# Fitting a nanobody to a nucleotidyltransferase

The surface covered by this nanobody combined a helix, rich in alanine and other nonpolar side chains, with a neighbouring strand whose backbone offered hydrogen bonds. Charged residues dotted both. It belonged to a predicted nucleotidyltransferase from Desulfovibrionales.

Target sequence: MKTEDMLHTIRQTLTDPDIRLAILFGSQTSGKTHAGSDADVALALNVEMSPYRRGDLSARLSEALGCEVDVADLRTAQGEFLAQIILGGEVAVKRDTSLLAELAIRAMAYREDMRPMLLRALKDKVRRSLNG

Starting nanobody: QVQLVESGGGLAQAGGSLRLSCAASGRTSSINAMAWFRQPPGKEREFVAAGITSTGSTYYADSVKGRFTISRDNAKNTVYLQMNSLKPEDTAVYYCAALYVTDSPVKAFKFYWGQGTQVTVSS

Backbone model:
Amino acid sequence: MKTEDMLHTIRQTLTDPDIRLAILFGSQTSGKTHAGSDADVALALNVEMSPYRRGDLSARLSEALGCEVDVADLRTAQGEFLAQIILGGEVAVKRDTSLLAELAIRAMAYREDMRPMLLRALKDKVRRSLNG
Amino acid sequence: QVQLVESGGGLAQAGGSLRLSCAASGRTSSINAMAWFRQPPGKEREFVAAGITSTGSTYYADSVKGRFTISRDNAKNTVYLQMNSLKPEDTAVYYCAALYVTDSPVKAFKFYWGQGTQVTVSS
């Protein structure tokens, strides 16, 4: 299944109003296929996800996508894991743009702290001439 | 396109205060968050503070909590950083940033950066 079809299916499946964000990430968004590969979907609900709700959403998404879907909770994701989801993922459900903005700030803050010195020197030169 | 102009930097004594301003112009109605980052000499750029436009929620790096306050004047599309109890380690170029959440599932957001303003804190 192509990534665009997966995003569409996720949107059609996740109609619950308490689901505020859904982000497809991992190997599926890189365009690579690997043996035993399943879909990875990060979700933000109104509150931190209970184990029962995580299991239910994983099962619903797995049935809809025809593969095993691992579900992550965006509200508990941190560090490189959060940065991978936010900076490398594709957004299927975007009902809370303020939360997405907060997560994007946190992801960018983490990645700025972890960049090598060489990239920082280049960034200093380029930042003055770029707007966006 | 959004343009950001920082001002208010300069030289301060340890224990002193400075207030930075960042004026946004252009397509400012689409800004979802405004933030301050800083780059100390010879170091990586690091997060300082952010404010979420719609909710007014604020976030601070641990190193500045209790000393710095971010605020916003919605009428002027301007964000401020009040810096109190300044320390020599606060010496840096301070960058204003604006976050725009896009309609695209790919590249779901963009950051726009200002030119930066130098803050120097002497002991």
């Amino acid at each position: 299944m192509k990534t665009e079809d997966m995003l569409h299916t996720i949107r059609q499946t996740l109609t619950d109003p308490d689901i505020r964000l859904a982000i497809l990430f991992g190997s599926q968004t890189s365009g690579k296929t690997h043996a035993g590969s399943d879909a990875d979907v990060a979700l933000a609900l109104n509150v931190e996800m209970s184990p029962y709700r995580r299991g239910d959403l994983s099962a619903r998404l797995s049935e809809a996508l025809g593969c095993e879907v691992d579900v992550a909770d965006l509200r508990t994701a941190q560090g490189e894991f959060l940065a991978q989801i936010i900076l490398g993922g594709e957004v299927a459900v975007k009902r809370d743009t303020s939360l997405l903005a907060e997560l994007a700030i946190r992801a960018m803050a983490y990645r700025e702290d972890m960049r090598p010195m060489l990239l920082r020197a280049l960034k200093d030169k380029v930042r003055r001439s770029l707007n966006g | 396109q959004v343009q950001l102009v920082e001002s208010g930097g300069g030289l301060a004594q340890a224990g002193g205060s400075l207030r930075l301003s960042c004026a946004a112009s252009g397509r400012t109605s689409s800004i979802n968050a405004m933030a301050w980052f800083r780059q100390p000499p010879g170091k990586e750029r690091e997060f300082v503070a952010a404010g979420i436009t719609s909710t007014g929620s604020t976030y601070y790096a641990d190193s500045v909590k209790g000393r710095f306050t971010i605020s916003r004047d919605n009428a002027k599309n301007t964000v401020y950083l009040q810096m109190n109890s300044l320390k020599p380690e606060d010496t840096a170029v301070y960058y204003c940033a604006a976050l725009y959440v896009t309609d695209s599932p790919v590249k779901a957001f963009k950051f726009y950066w200002g030119q930066g303003t130098q803050v120097t804190v002497s002991s």

Every structure and binding outcome here was computed, not measured. Each mutant was built from and compared with the parent sequence, the best design up to that point. Residues are numbered sequentially along each chain, without an antibody numbering scheme.

## 1. Val106Tyr

Val106Tyr, in the binder's CDR3 loop, left the modelled likelihood of binding about the same. Valine had rested against target Glu90, whereas the larger tyrosine found no lasting partner. The parent sequence kept valine.

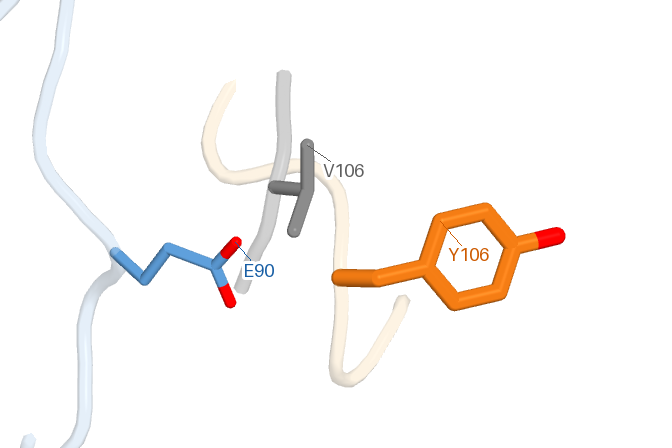
Val106Tyr beside target Glu90, with the old side chain gray, the new one orange and the target blue. Here and below, any dashes link polar atoms that lie close in one sampled model; the discussion ignores those that don't recur across predictions.

## 2. Asn32Ser, Tyr59Glu, Tyr112Arg

With Asn32Ser, Tyr59Glu and Tyr112Arg, the nanobody was less likely to bind, by the model, and the edits were dropped. In CDR2, Tyr59 had lain against target Glu102 and hydrogen-bonded to it. Glutamate instead formed a salt bridge with target Arg106, perhaps poor compensation for losing the ring and bringing two acids close. Binder position 32 only grazed the target, and 112 made no steady contact.

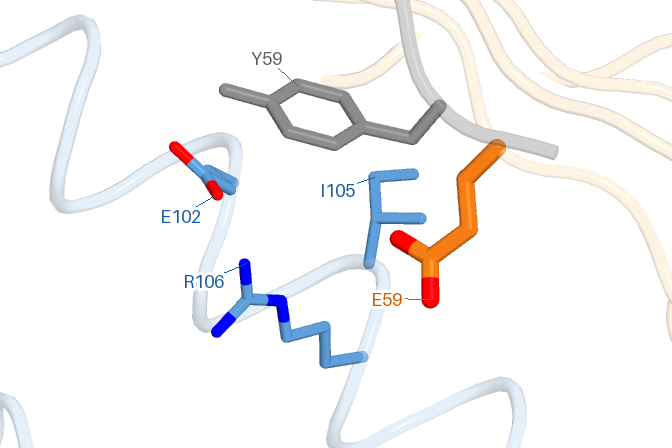
Tyr59Glu with target Glu102, Ile105 and Arg106.

## 3. Val101Ile, Ala108Met, Phe111Leu

The model judged this CDR3 mutant, carrying Val101Ile, Ala108Met and Phe111Leu, more likely to bind, and it became the parent sequence. Where alanine had hardly reached the target, methionine extended into a largely nonpolar pocket including Ile23, Ile86, Val91 and Leu100. Isoleucine kept valine's contacts and added target Lys94 and Leu100, while leucine gave up most of phenylalanine's hold on the helix. Extra nonpolar burial plausibly outweighed that loss, though the pose also shifted and no edit was tested alone.

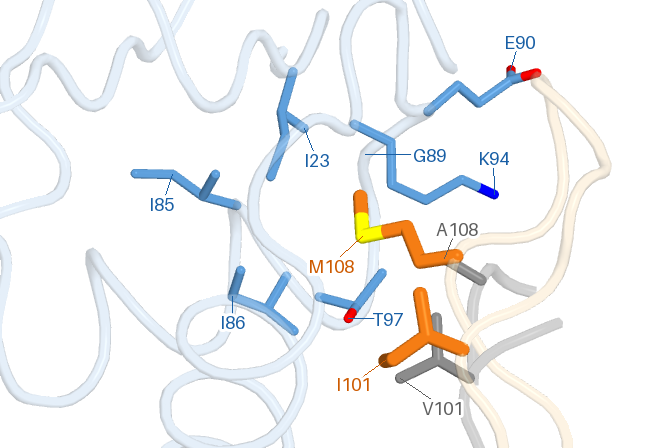
Ala108Met and Val101Ile with target residues including Ile23, Ile86, Lys94 and Thr97.

## 4. Ile101Tyr, Asp103Gln, Ser104Gln

Ile101Tyr, Asp103Gln and Ser104Gln made binding far less likely in the model and were discarded. No reliable pose emerged, so the new contacts are unknown. Tyrosine may have been too bulky for isoleucine's place against target Thr97, Leu100 and Ala101.

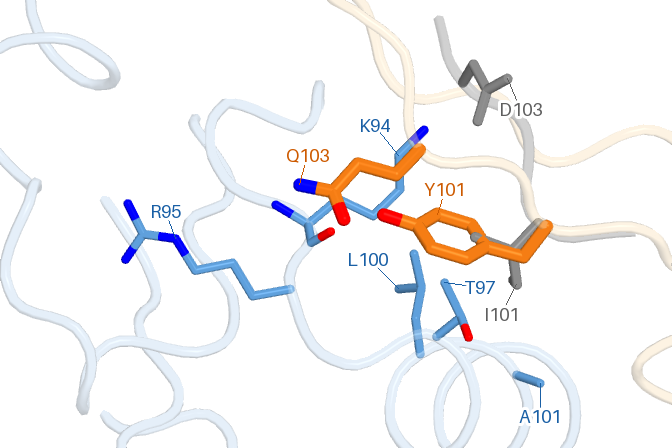
Ile101Tyr and Asp103Gln laid onto the parent's pose, near target Lys94, Thr97 and Leu100.

## 5. Tyr59Asp, Asp103Trp, Pro105Trp

Combining Tyr59Asp, Asp103Trp and Pro105Trp gave a mutant far less likely to bind, by the model, so the parent sequence stood. The short aspartate lost tyrosine's hydrogen bond to target Glu102 and its packing along the helix. Binder Trp105 reached target Arg11 and Ala92 but lacked proline's backbone bond to Val91, while Trp103 merely brushed target Lys94. Either lost bond could have mattered.

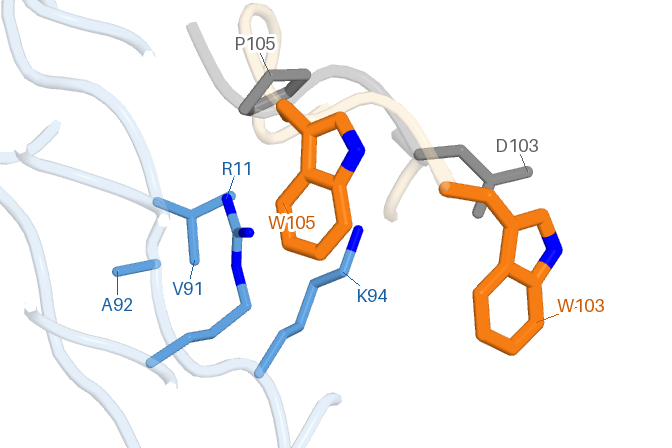
Pro105Trp and Asp103Trp near target Arg11, Val91, Ala92 and Lys94, with the parent laid onto the new pose.

## 6. Val106Tyr

Val106Tyr, tried on the updated parent sequence, made the nanobody more likely to bind, by the model, and was kept. Valine's contact with target Glu90 gave way to tyrosine packing against Leu7, on another helix. The same edit had been neutral in mutant 1, so the intervening edits and shift in pose probably brought this partner within the ring's reach.

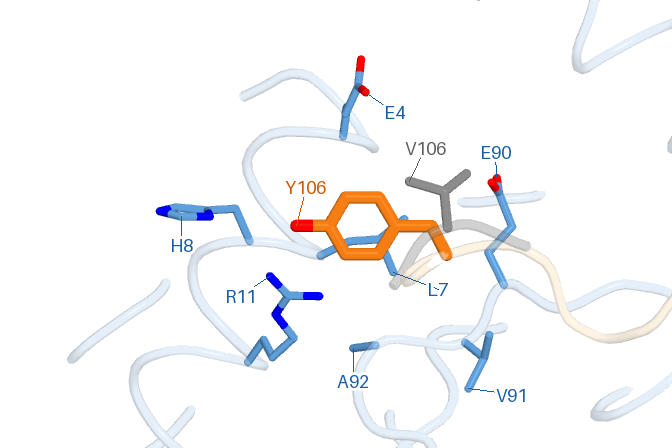
Val106Tyr with target residues including Leu7, Arg11 and Glu90.

## 7. Ala50Leu, Ile52Leu, Ile101Gln

Predicted binding became far less likely with Ala50Leu, Ile52Leu and Ile101Gln, and none was retained. The complex could not be placed with confidence. Binder Ala50 and Ile52 had both touched target Ile105, which leucines might have crowded, and glutamine put a polar group where isoleucine had met target Leu100 and Ala101.

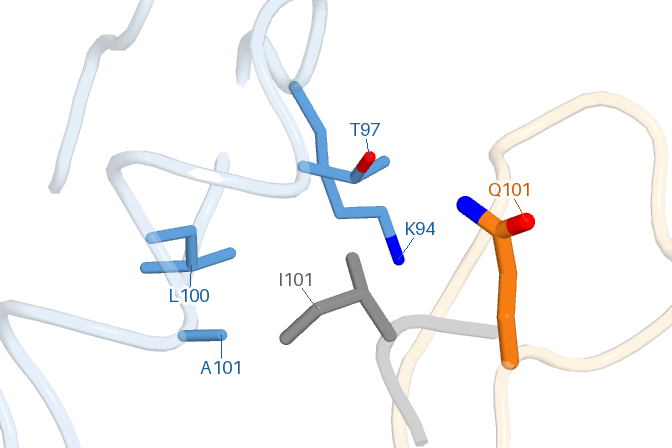
Ile101Gln laid onto the parent's pose, beside target Lys94, Thr97, Leu100 and Ala101.

## 8. Ile52Thr, Pro105Ser, Lys110Asp

Ile52Thr, Pro105Ser and Lys110Asp together raised the modelled likelihood of binding and entered the parent sequence. Threonine stayed against target Ile105 but no longer leaned on Glu102. Binder Ser105 gained a backbone hydrogen bond with target Lys94, replacing one from Ser104, and binder Tyr106 now paired its backbone with target Val91. Position 110 had no steady contact either way. Removing proline may have let CDR3 settle along the strand, but the credit cannot be divided.

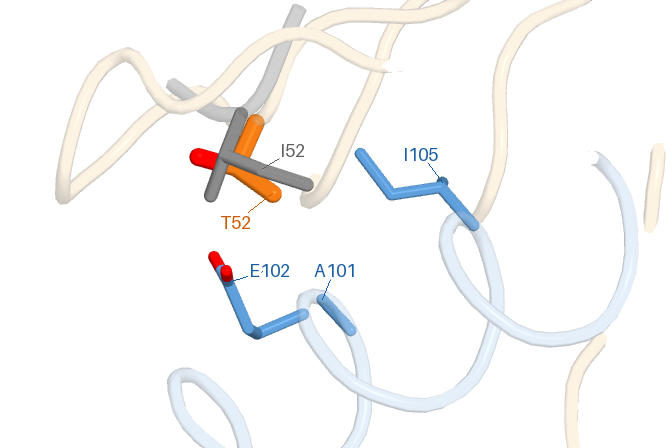
Ile52Thr with target Ala101, Glu102 and Ile105.

## 9. Phe109Met

Phe109Met alone left the nanobody far less likely to bind, by the model, and phenylalanine stayed. Its ring had spanned target Ala104, Met114 and Met117, of which methionine kept only Ala104. A salt bridge from binder Glu44 to target Arg115 also disappeared. This patch seemed to need a broad, rigid side chain as well as a nonpolar one.

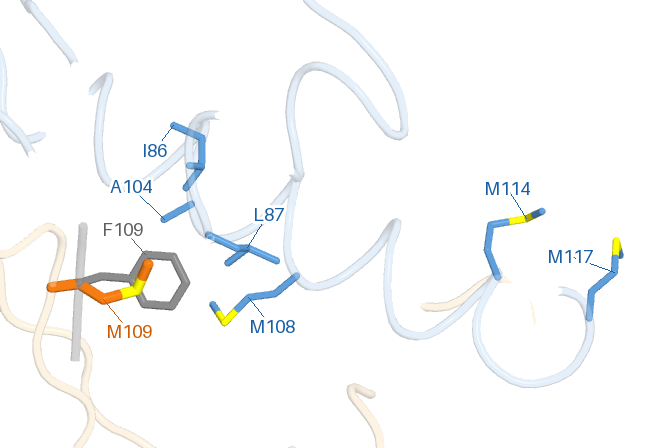
Phe109Met with target residues including Ala104, Met114 and Met117.

## 10. Tyr106Gly

The model found Tyr106Gly less likely to bind, and it was set aside. Glycine preserved the backbone bond to target Val91 but lost the packing against Glu4, Leu7, Arg11, Val91 and Ala92. The side chain apparently mattered in its own right, although glycine may also have loosened the loop.

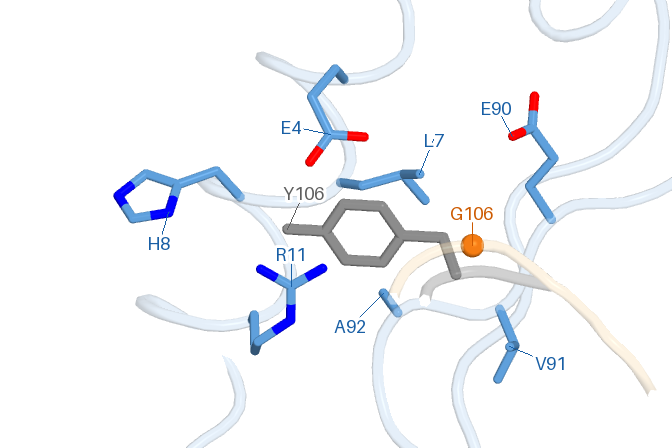
Tyr106Gly with target residues including Glu4, Leu7, Arg11 and Val91.

## 11. Thr102Asp, Asp103Glu, Met108Leu

Thr102Asp, Asp103Glu and Met108Leu lowered the predicted chance of binding and went no further. Aspartate kept the backbone bond with target Lys94, and glutamate settled against target Thr97. Leucine, however, lost methionine's contacts with target Ile23, Gly89 and Leu100, suggesting that a shorter, branched chain filled the pocket less well.

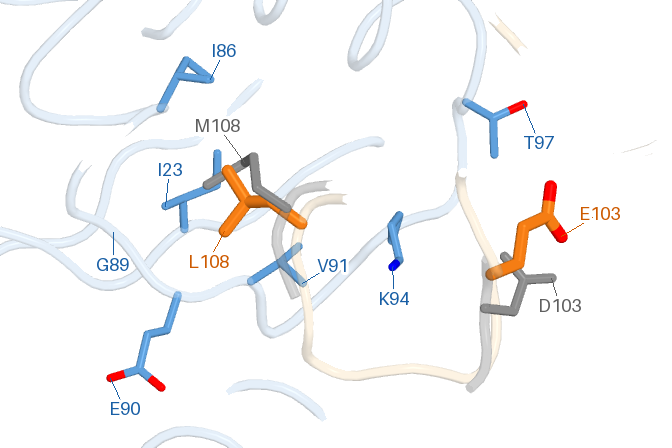
Met108Leu and Asp103Glu with target residues including Ile23, Ile86, Val91 and Thr97.

## 12. Gly51Asp, Tyr59Phe, Phe109Gln

A mutant bearing Gly51Asp, Tyr59Phe and Phe109Gln was far less likely to bind in the model and was not kept. The pose moved, binder Asp51 found no partner, and Phe59 lacked the hydroxyl that had bonded to target Glu102. Glutamine lost the nonpolar contacts of binder Phe109, a plausible major cost given mutant 9.

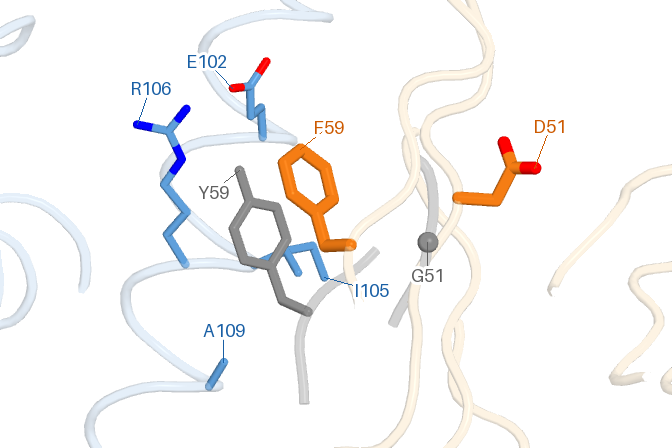
Tyr59Phe and Gly51Asp with target Glu102, Ile105, Arg106 and Ala109.

## 13. Tyr106Trp

Tyr106Trp was about as likely to bind as the parent sequence, by the model, so tyrosine remained. Tryptophan covered much the same surface, adding target His8 and losing the packing against Val91 while keeping its backbone bond. Either aromatic ring appeared to suit this site.

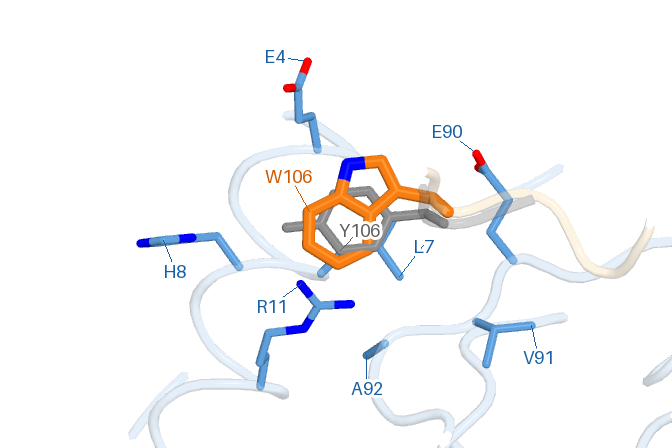
Tyr106Trp with target residues including Leu7, His8 and Arg11.

## 14. Lys107Arg

The modelled likelihood of binding hardly moved with Lys107Arg, which was not adopted. Arginine retained the backbone bond with target Lys94 and added a salt bridge to Asp124. Meanwhile the bridge between binder Glu44 and target Arg115 vanished, possibly cancelling the gain.

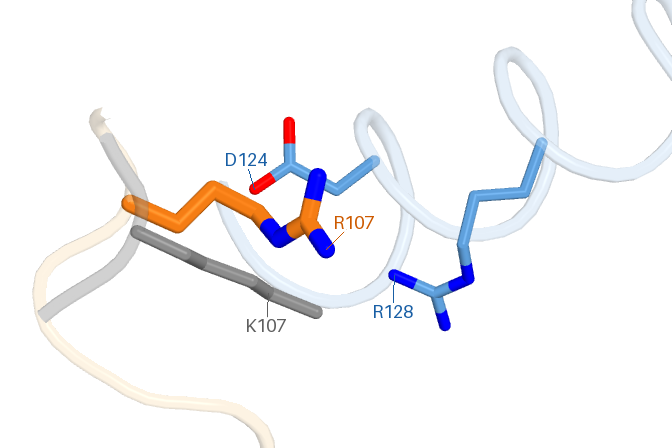
Lys107Arg with target Asp124 and Arg128.

## 15. Ser57Arg, Thr102Leu, Met108Phe

By the model, Ser57Arg, Thr102Leu and Met108Phe made binding far less likely, leaving the parent sequence unchanged. Arginine replaced serine's hydrogen bond to target Glu102 with a salt bridge, and leucine kept the backbone bond with target Lys94. Phenylalanine missed target Ile23, Gly89 and Glu90. Like leucine in mutant 11, it may have been a poor shape for a pocket that flexible methionine could follow.

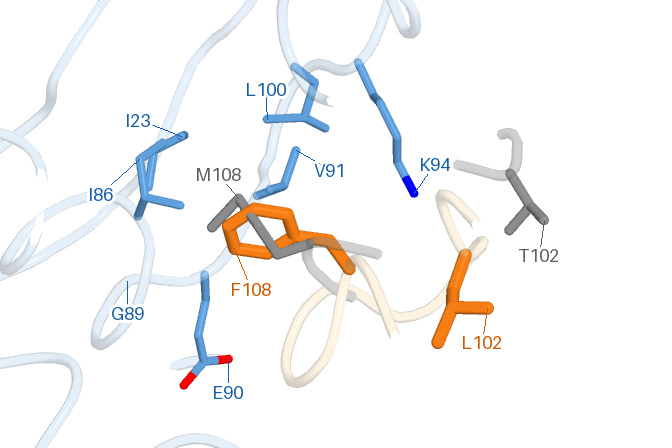
Met108Phe and Thr102Leu with target residues including Ile23, Ile86, Lys94 and Leu100.

## 16. Ala33Phe, Tyr59Phe, Ser105Phe

After Ala33Phe, Tyr59Phe and Ser105Phe, the predicted likelihood of binding fell steeply, and all were dropped. There was no trustworthy pose to explain why. Large rings replacing small residues near target Ile105 and Lys94 could have clashed, and the hydroxyl serving target Glu102 was again absent.

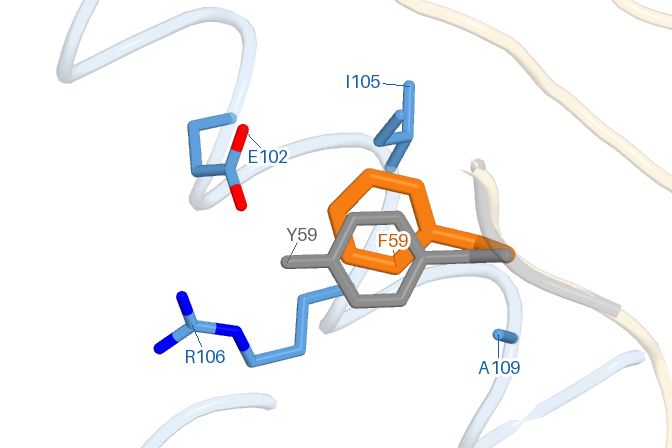
Tyr59Phe laid onto the parent's pose, near target Glu102, Ile105, Arg106 and Ala109.

## 17. Tyr106Trp, Lys107Arg, Phe109Asp

Tyr106Trp, Lys107Arg and Phe109Asp produced a mutant far less likely to bind, by the model, and were not carried forward. Aspartate lost phenylalanine's nonpolar patch, tryptophan left the helix around target Leu7, and arginine paired with target Glu90. Since the tryptophan and arginine edits had each been neutral alone, Phe109Asp was the likeliest cause.

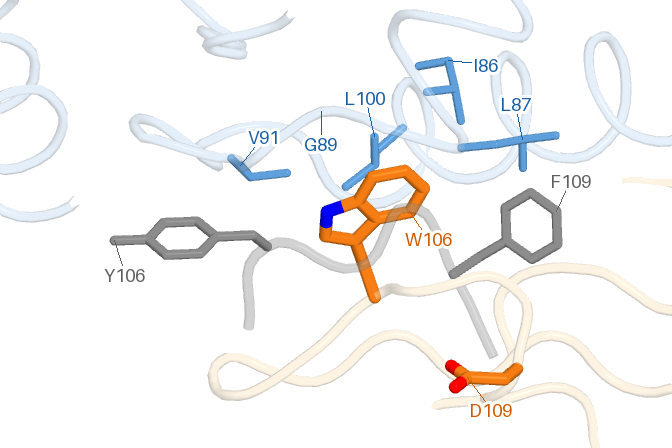
Tyr106Trp and Phe109Asp near target Ile86, Leu87 and Val91, with the parent laid onto the new pose.

## What this target wants from a binder

Mutant 8 was the best design overall, far more likely to bind than the starting nanobody, by the model, with a confidently predicted interface. It carried Ile52Thr, Val101Ile, Pro105Ser, Val106Tyr, Ala108Met, Lys110Asp and Phe111Leu.

Final nanobody: QVQLVESGGGLAQAGGSLRLSCAASGRTSSINAMAWFRQPPGKEREFVAAGTTSTGSTYYADSVKGRFTISRDNAKNTVYLQMNSLKPEDTAVYYCAALYITDSSYKMFDLYWGQGTQVTVSS

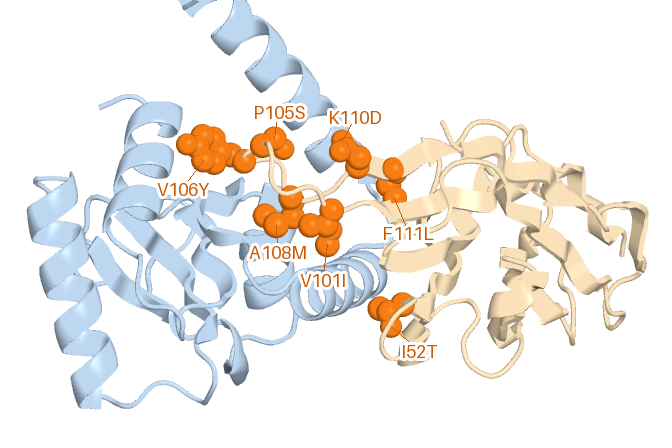
The final complex, with the target pale blue, the binder pale orange and side chains that differ from the start as orange spheres.

The predictions favored a CDR3 with well-fitted nonpolar side chains: methionine at 108 reaching target Ile23, phenylalanine at 109 across target Ala104, Met114 and Met117, and tyrosine or tryptophan at 106 against target Leu7. Isoleucine at 101 covered target Leu100 and Ala101, while backbone hydrogen bonds tied the loop to target Val91 and Lys94. In CDR2, they favored tyrosine at 59, bonded to target Glu102, and compact residues around target Ile105.

The clearest things to avoid, by the model, were losing the ring at binder position 109 and stripping the side chain from 106. Combined edits argued more tentatively against replacing binder Tyr59, putting leucine or phenylalanine at 108, or making 101 bulky or polar. No mutant whose edited residue formed a new salt bridge was predicted to be more likely to bind.